# A nanobody against a bacterial rhodanese-like domain

The starting design was a 122-residue nanobody (VHH) set against a bacterial rhodanese-like domain protein. All structures and binding changes described here were computed by a model, and none was measured.

Target sequence: MKTIDLAALRAALASSGAAMLLEALPERYFREGHLPGAVHFPHDNVAARAAAVLPDRRARIVVYCASDTCKNSHQAAEELVRLGYEDVAVFVGGKKEWLAAGLPLETEVR

Starting design: EVQLVESGGGLVQPGGSLRLSCAASGFTFSSKLMSWVRQAPGKGLEWIGEIWATGLTLYNPSLKSLVTISRDNSKNTLYLQMNSLRAEDTATYYCTALTASPYSFYDAEEYWGQGTTVTVSS

Structure prediction before any mutation:
Amino acid sequence: MKTIDLAALRAALASSGAAMLLEALPERYFREGHLPGAVHFPHDNVAARAAAVLPDRRARIVVYCASDTCKNSHQAAEELVRLGYEDVAVFVGGKKEWLAAGLPLETEVR
Amino acid sequence: EVQLVESGGGLVQPGGSLRLSCAASGFTFSSKLMSWVRQAPGKGLEWIGEIWATGLTLYNPSLKSLVTISRDNSKNTLYLQMNSLRAEDTATYYCTALTASPYSFYDAEEYWGQGTTVTVSS
């Protein structure tokens, strides 16, 4: 499974349309705060969720969850690869690493 | 030859305001993530905030009410407006640019200016 570090993630998010950012956590955690521009993408029922929000199999996709001990992001990313998505990476440090770097979360839902 | 040159630092009284500038050259300024970082004497680096190519600004929550980051793409210049300055805001202020590596989406390059010093003292 490909991974992306914090610096490369920030560079990617700062560029409009460069990557889709997916939070693989239950909705209550997403509403409490998520990385800027993240889309709620829990790791259950990935095939149906992917059909709804990821129409391009060649899109650049980054998945994260709570921390480096959270398995949800790896599980969602592995299923996306099985479904034929070509460019999937995990931000392993997740929300915890983002906050430890002093970066803010957003609470707006799109 | 990326260059970032900060200016506008100096001595200011507590409660005062100051605007720092960062002149950028050697890259496509309008497409890059630009940040401000400071280092107080004897302390570590403290991220102040950043502005994305889209215009989105993100701030250190502890500084959000005191600072405003903006950019002027026609002048290739990044700005930091600071208000209600306190003695603890005395620091060297650095401008940074973060760009994706030309060789890999999964790598980034970070560039730093020389810094400009702000001293808040009565």

Residues are numbered sequentially along each chain, without an antibody scheme.

The binder sat across a helix near the target's N terminus. Binder E50 formed a salt bridge with target R10, while binder L33 lay against R10 and A14. In CDR2, W52 covered target L13 and A14, A53 made a backbone-to-backbone hydrogen bond with A14, and T54 touched S16. From CDR3, L98 met target A7, R10 and A11, and A108 met A7 and A8.

Beyond the helix, binder W47 rested on target G102, L103 and P104, and binder L58 on P36 and P104. Binder F105 leaned on target A12 and R60. Binder Y106 lay against target K2, I4 and A89 and hydrogen-bonded to D87.

## Round 1: binder positions 35 and 53

Predicted binding after swapping S to Y at position 35 and A to Y at position 53: reduced. Binder S35, in CDR1, had only grazed target R10, and A53 had bonded to the backbone of target A14. The variant could not be placed on the target with confidence. A bulky ring at either site may have crowded the helix, but the swaps could not be judged separately. The starting design remained the running best.

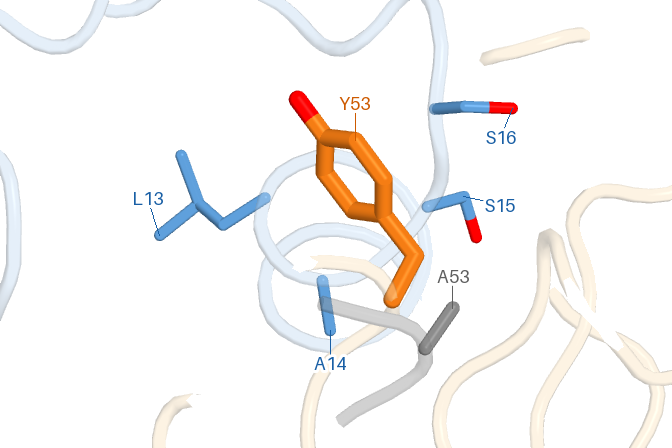
A to Y at binder position 53, with the old side chain in gray, the new one in orange, and target L13, A14, S15 and S16 in blue. Dashes in these pictures mark polar contacts in a single prediction; some don't hold up in repeat predictions, and the text doesn't count them.

## Round 2: binder position 52

The binder was modified by W to F at position 52, and its predicted affinity fell sharply. The tryptophan had covered target L13 and A14, and with phenylalanine no reliable complex emerged. An aromatic ring alone was apparently not enough, perhaps because the larger indole was needed to span this nonpolar patch. The swap was dropped.

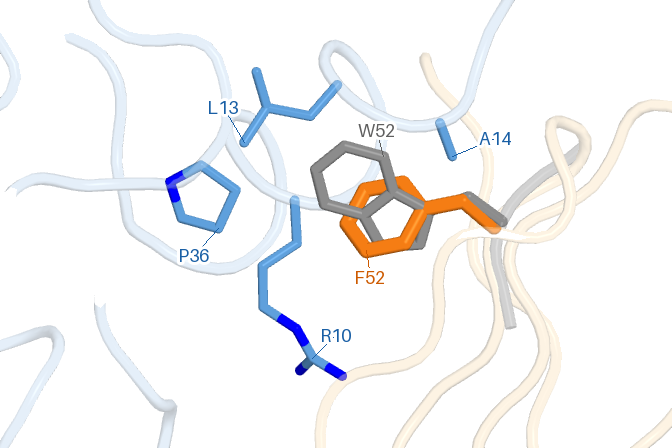
W to F at binder position 52, with target R10, L13, A14 and P36.

## Round 3: binder positions 52 and 106

Next came W to A at position 52 with Y to E at position 106, which greatly worsened modelled binding. The pair removed the indole from target L13 and A14 and the phenol from target K2, I4 and A89, and the binder's placement became uncertain. Lost nonpolar contact was a plausible cause, as was a negative charge near target D87. Neither swap was kept.

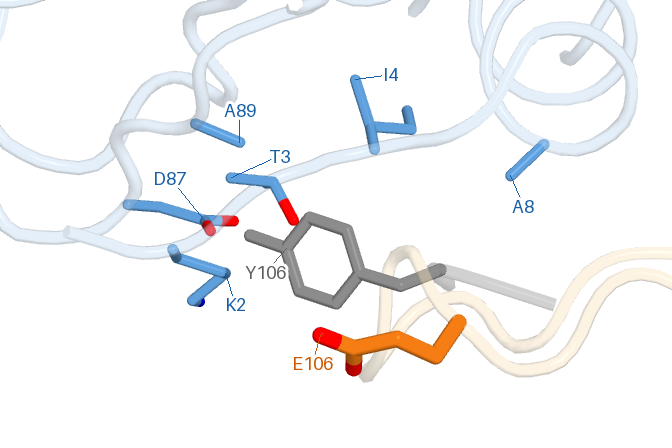
Y to E at binder position 106, with target K2, T3, I4, A8, D87 and A89.

## Round 4: binder position 33

Computed binding after L to V at position 33: reduced. Leucine had reached from CDR1 to target R10 and A14, whereas the valine variant found no dependable position. Valine is also hydrophobic, but it is shorter and branches closer to the backbone, so it may have fallen short of the helix. Leucine stayed.

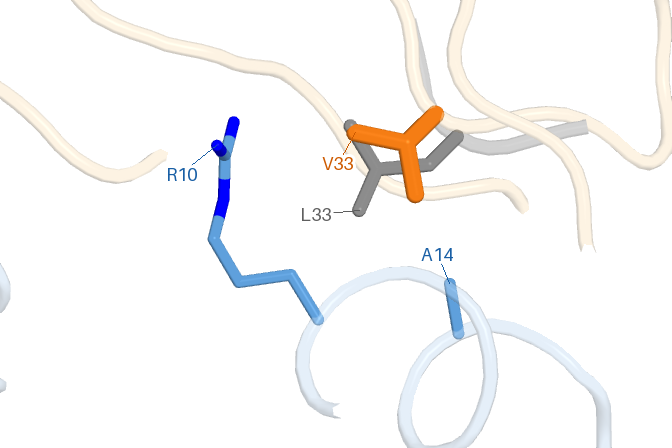
L to V at binder position 33, with target R10 and A14.

## Round 5: binder position 59

With Y to G at position 59, the binder's expected affinity fell. This CDR2 tyrosine had only brushed target P104, so direct contact explained little, and the variant gave no trustworthy complex to inspect. Glycine may have loosened the backbone next to binder L58, which lay on target P36 and P104. The swap was discarded.

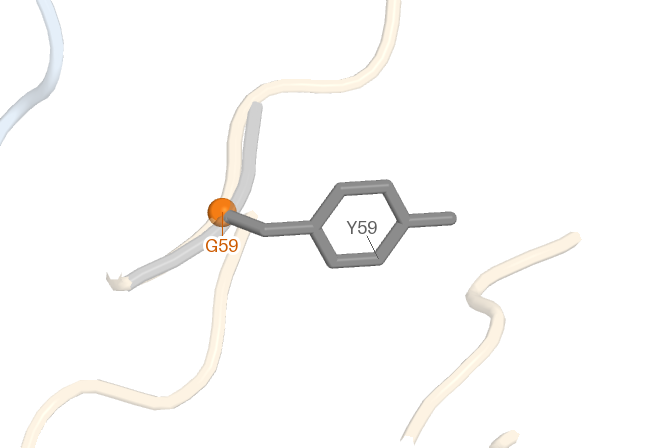
Y to G at binder position 59, overlaid on the earlier design's pose, with no target residue near enough to draw.

## Round 6: binder positions 33 and 98

This round tried L to F at position 33 and L to W at position 98, which made predicted binding much worse. Both leucines had touched target R10, and between them they had also covered A7, A11 and A14. The model could not settle the variant on the target. A helix face rich in alanine lets a partner come close and may have left little room for larger rings, though either swap could have been responsible. Both leucines were retained.

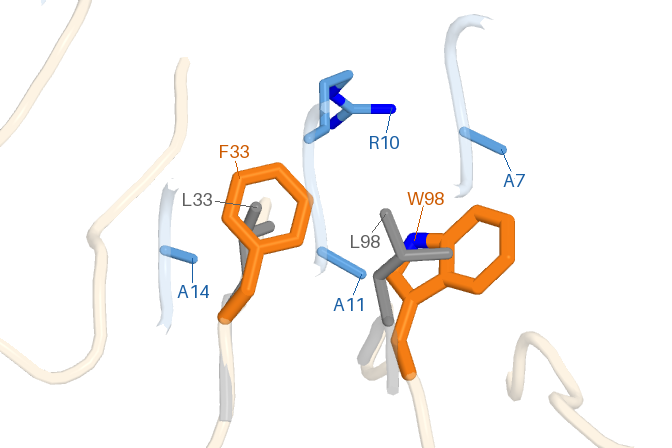
L to W at binder position 98 and L to F at position 33, overlaid on the earlier design's pose, with target A7, R10, A11 and A14.

## Round 7: binder positions 99 and 107

Modelled binding after T to V at position 99 and D to F at position 107: about the same. In CDR3, T99 had grazed target A11, and valine made no consistent contact. Binder D107 had skimmed target A8, and phenylalanine merely skimmed D5 and A8. Binder L98 also lost its contact with target A11. The added hydrophobic surface probably stayed too exposed to help, and the starting design was still the running best.

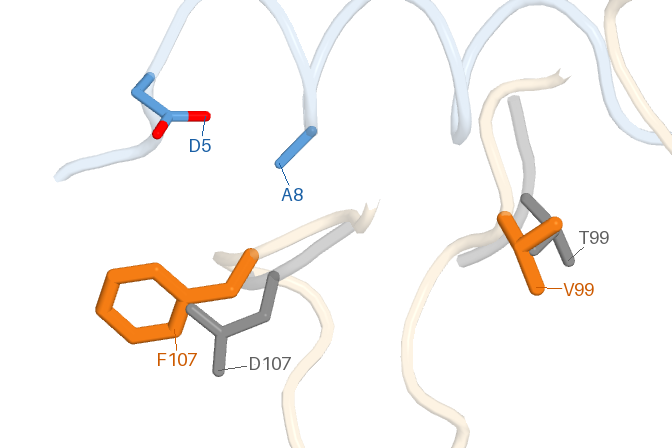
D to F at binder position 107 and T to V at position 99, with target D5 and A8.

## Round 8: binder position 53

The binder was altered by A to V at position 53, and its predicted affinity rose. Valine kept the backbone hydrogen bond to target A14 and also nestled against that residue. Elsewhere, binder S35 gained a hydrogen bond to target R10, binder P61 met target P104, and binder Y106 pressed against target D87.

A small branched side chain seemed to fill spare room at the end of the helix, and the distant gains suggested a slight reseating of the whole binder. This variant became the running best.

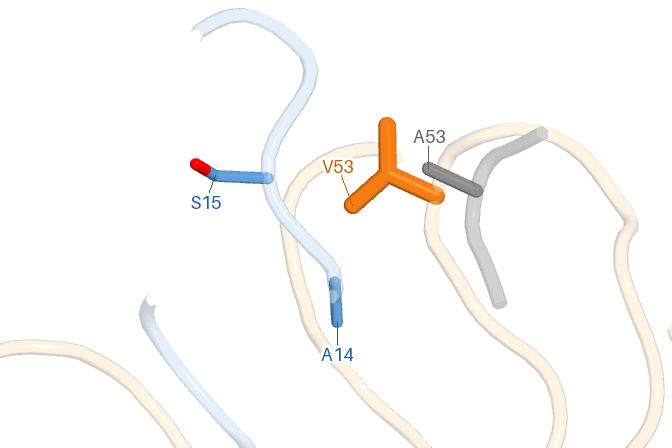
A to V at binder position 53, with target A14 and S15.

## Round 9: binder positions 35 and 105

Next were S to W at position 35 and F to W at position 105, which weakened computed binding severely. Serine had been hydrogen-bonded to target R10, and phenylalanine had rested on target A12 and R60. No convincing arrangement was found for the variant. Tryptophan may have been too large for the space beside R10 or for the patch under CDR3. Neither swap was carried forward.

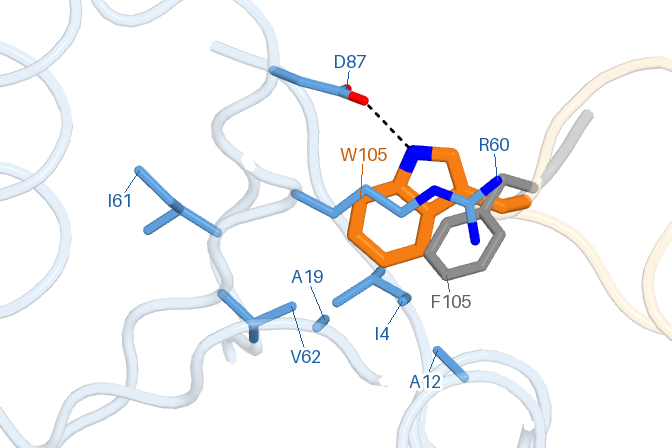
F to W at binder position 105, with target I4, A12, A19, R60, I61, V62 and D87.

## Round 10: binder position 106

Predicted binding after Y to F at position 106: reduced. The ring still lay against target K2, I4, D87 and A89 and now reached V62, but without the hydroxyl it could not hydrogen-bond to D87. Binder V53 also lost its backbone bond to target A14. A wholly nonpolar ring may have suited this partly charged patch less well, or the cost may have come from the change at CDR2. The running best was unchanged.

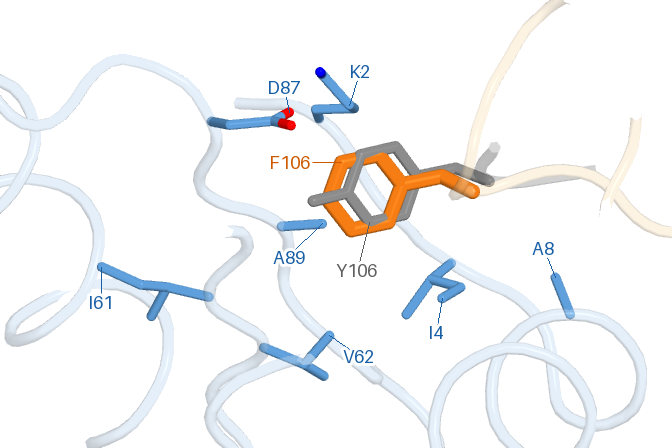
Y to F at binder position 106, with target K2, I4, A8, I61, V62, D87 and A89.

## Round 11: binder positions 35 and 52

With S to W at position 35 and W to L at position 52, the binder's modelled affinity dropped steeply. The swaps removed the hydroxyl bonded to target R10 and shrank the side chain covering target L13 and A14. The resulting complex was too uncertain to read. Round 2 had suggested that losing the indole could be costly by itself, so the share due to position 35 remained unknown. Both swaps were dropped.

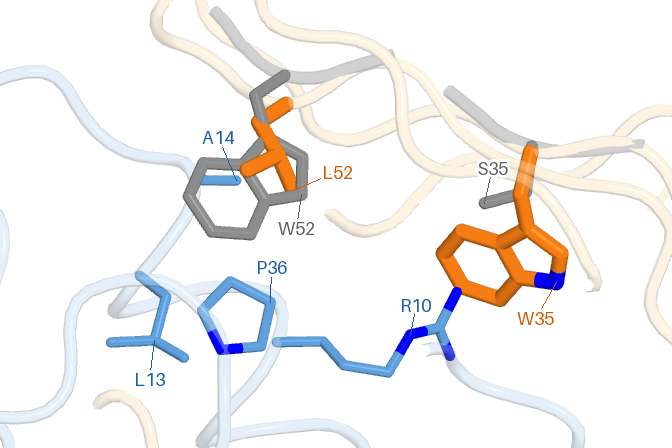
W to L at binder position 52 and S to W at position 35, overlaid on the earlier design's pose, with target R10, L13, A14 and P36.

## Round 12: binder position 33

This round repeated L to V at position 33, now alongside V53, and it greatly worsened predicted binding. As in round 4, leucine had touched target R10 and A14, and the valine variant could not be placed reliably. The repeat supported the inference that leucine's reach mattered here, and L33 was kept.

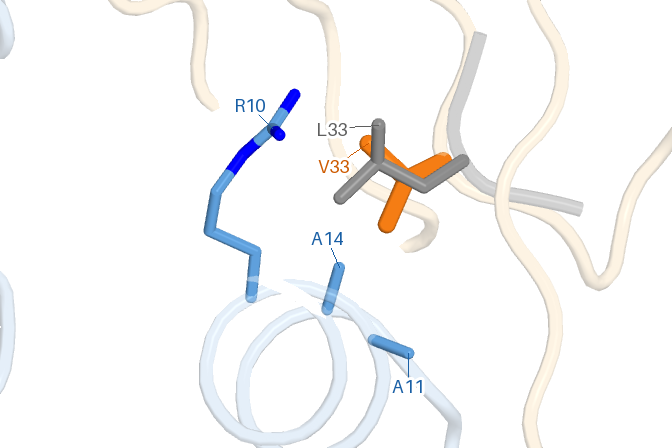
L to V at binder position 33, with target R10, A11 and A14.

## Round 13: binder position 108

Expected binding after A to W at position 108: greatly reduced. The CDR3 alanine had fitted against target A7 and A8, and with tryptophan the model found no clear binding position. Alanines facing one another bring their backbones close, so an indole probably had nowhere to go. Alanine stayed.

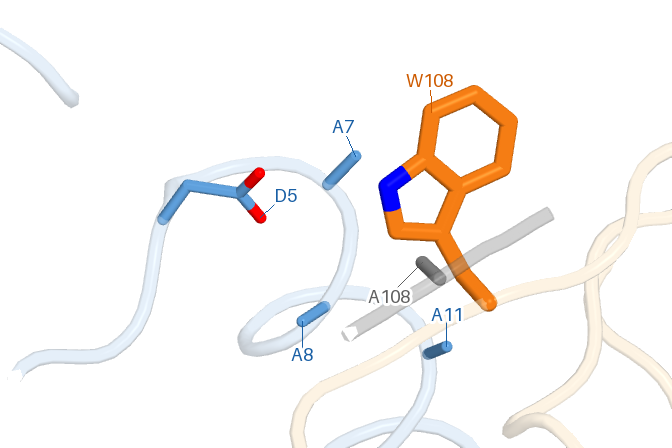
A to W at binder position 108, with target D5, A7, A8 and A11.

## Round 14: binder position 56

The binder was modified by L to K at position 56, and its computed affinity rose sharply. This CDR2 leucine had made no lasting contact with the target. Lysine formed a salt bridge with target E106, and binder W52 gained contact with target P36. The long, positively charged side chain apparently reached an acidic partner at the rim without crowding the centre. The design carrying V53 and K56 became the running best.

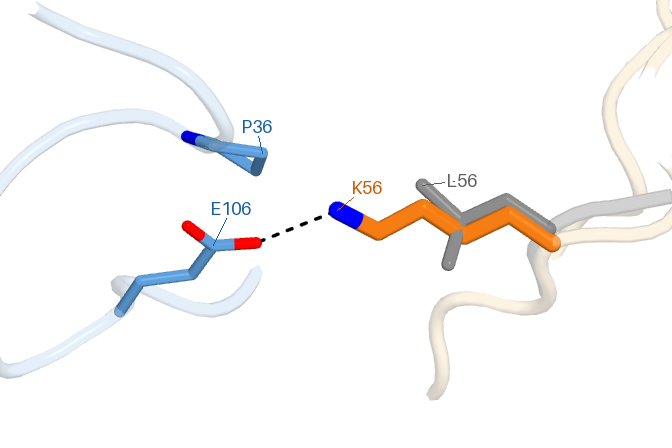
L to K at binder position 56, with target P36 and E106.

## Round 15: binder positions 103 and 106

Then came Y to R at position 103 with Y to T at position 106, which improved predicted binding. Binder residue 103 had no stable target contact before or after. Threonine at 106 kept target K2 and I4 but gave up A89 and D87, including the hydrogen bond. Meanwhile, neighbouring F105 gained target I4, V62 and D87. Binder W52 lost target P36, and binder A108 lost target A7.

The smaller, still polar threonine may have let F105 settle further into the patch, which a ring at 106 had perhaps prevented. Arginine could also have acted through loop shape or charge, so neither swap could be credited alone. Both joined the running best.

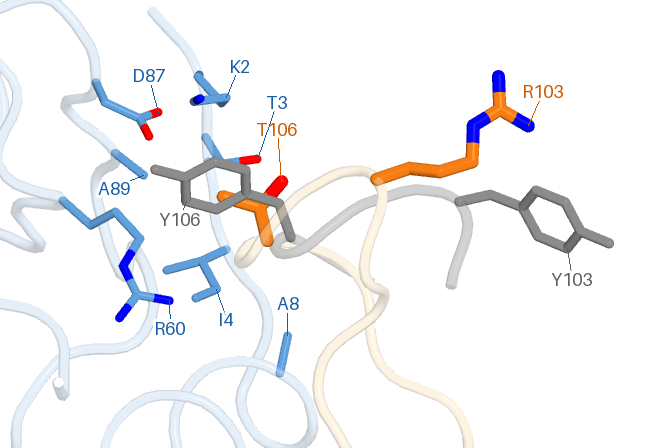
Y to T at binder position 106 and Y to R at position 103, with target K2, T3, I4, A8, R60, D87 and A89.

## Round 16: binder position 59

Modelled binding after Y to I at position 59: essentially unchanged. Tyrosine had lightly touched target G102 and P104, and isoleucine only brushed P104. Taken with the glycine of round 5, this suggested that a substantial side chain supported the binder's own structure here and did not have to be aromatic. The swap was not adopted.

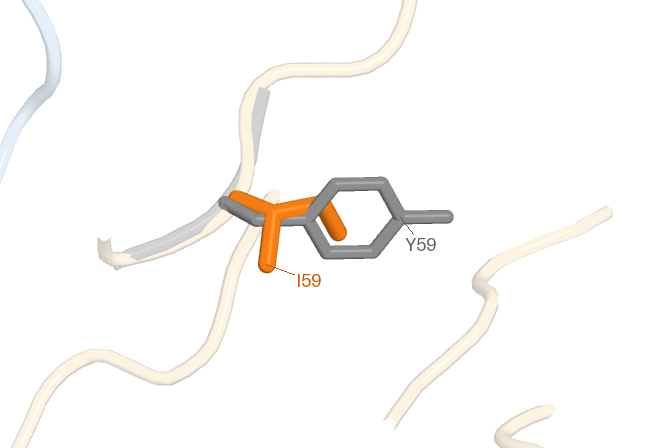
Y to I at binder position 59, with no target residue near enough to draw.

## The resulting design

The best design overall came from round 15 and was predicted to bind far better than the start. It carried A to V at position 53, L to K at position 56, Y to R at position 103 and Y to T at position 106, and its interface was modelled with confidence.

Final design: EVQLVESGGGLVQPGGSLRLSCAASGFTFSSKLMSWVRQAPGKGLEWIGEIWVTGKTLYNPSLKSLVTISRDNSKNTLYLQMNSLRAEDTATYYCTALTASPRSFTDAEEYWGQGTTVTVSS

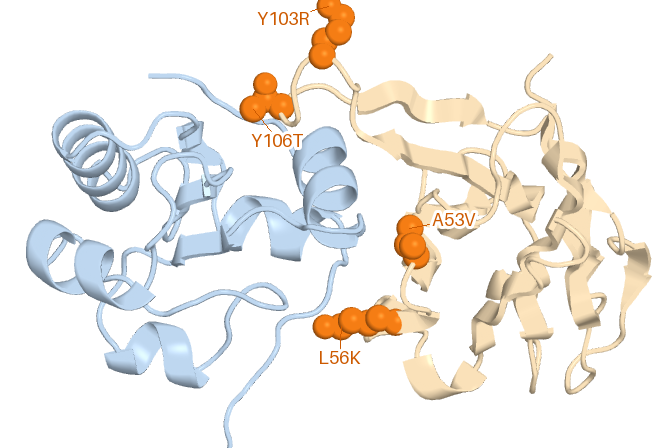
The whole final complex, with the target in pale blue, the binder in pale orange, and side chains that differ from the start as orange spheres.

## What this target wants from a binder

The predictions favored a close, mostly nonpolar fit along the target helix from A7 to A14. Binder L33, W52, L98 and A108 supplied it, with E50 pairing with target R10. Size appeared to matter: leucine did better than valine at 33, tryptophan better than phenylalanine at 52, valine better than alanine at 53, and alanine better than tryptophan at 108.

At the rim, they favored lysine at binder position 56, opposite target E106. Binder W47, L58, N60 and P61 covered target P36 and the loop from G102 to P104, although these positions were never varied. In CDR3, the preferred combination included R103, placed the small, polar T106 on target K2 and I4, and set the F105 ring among target I4, A19, R60, V62 and D87. In that arrangement, a hydrogen bond to D87 was dispensable.

The predictions argued against shrinking binder residue 33 or 52, and against glycine at 59, phenylalanine at 106 and tryptophan at 108. Larger aromatic residues at 33, 35, 53, 98 and 105 also call for caution, although each was tried only as part of a pair.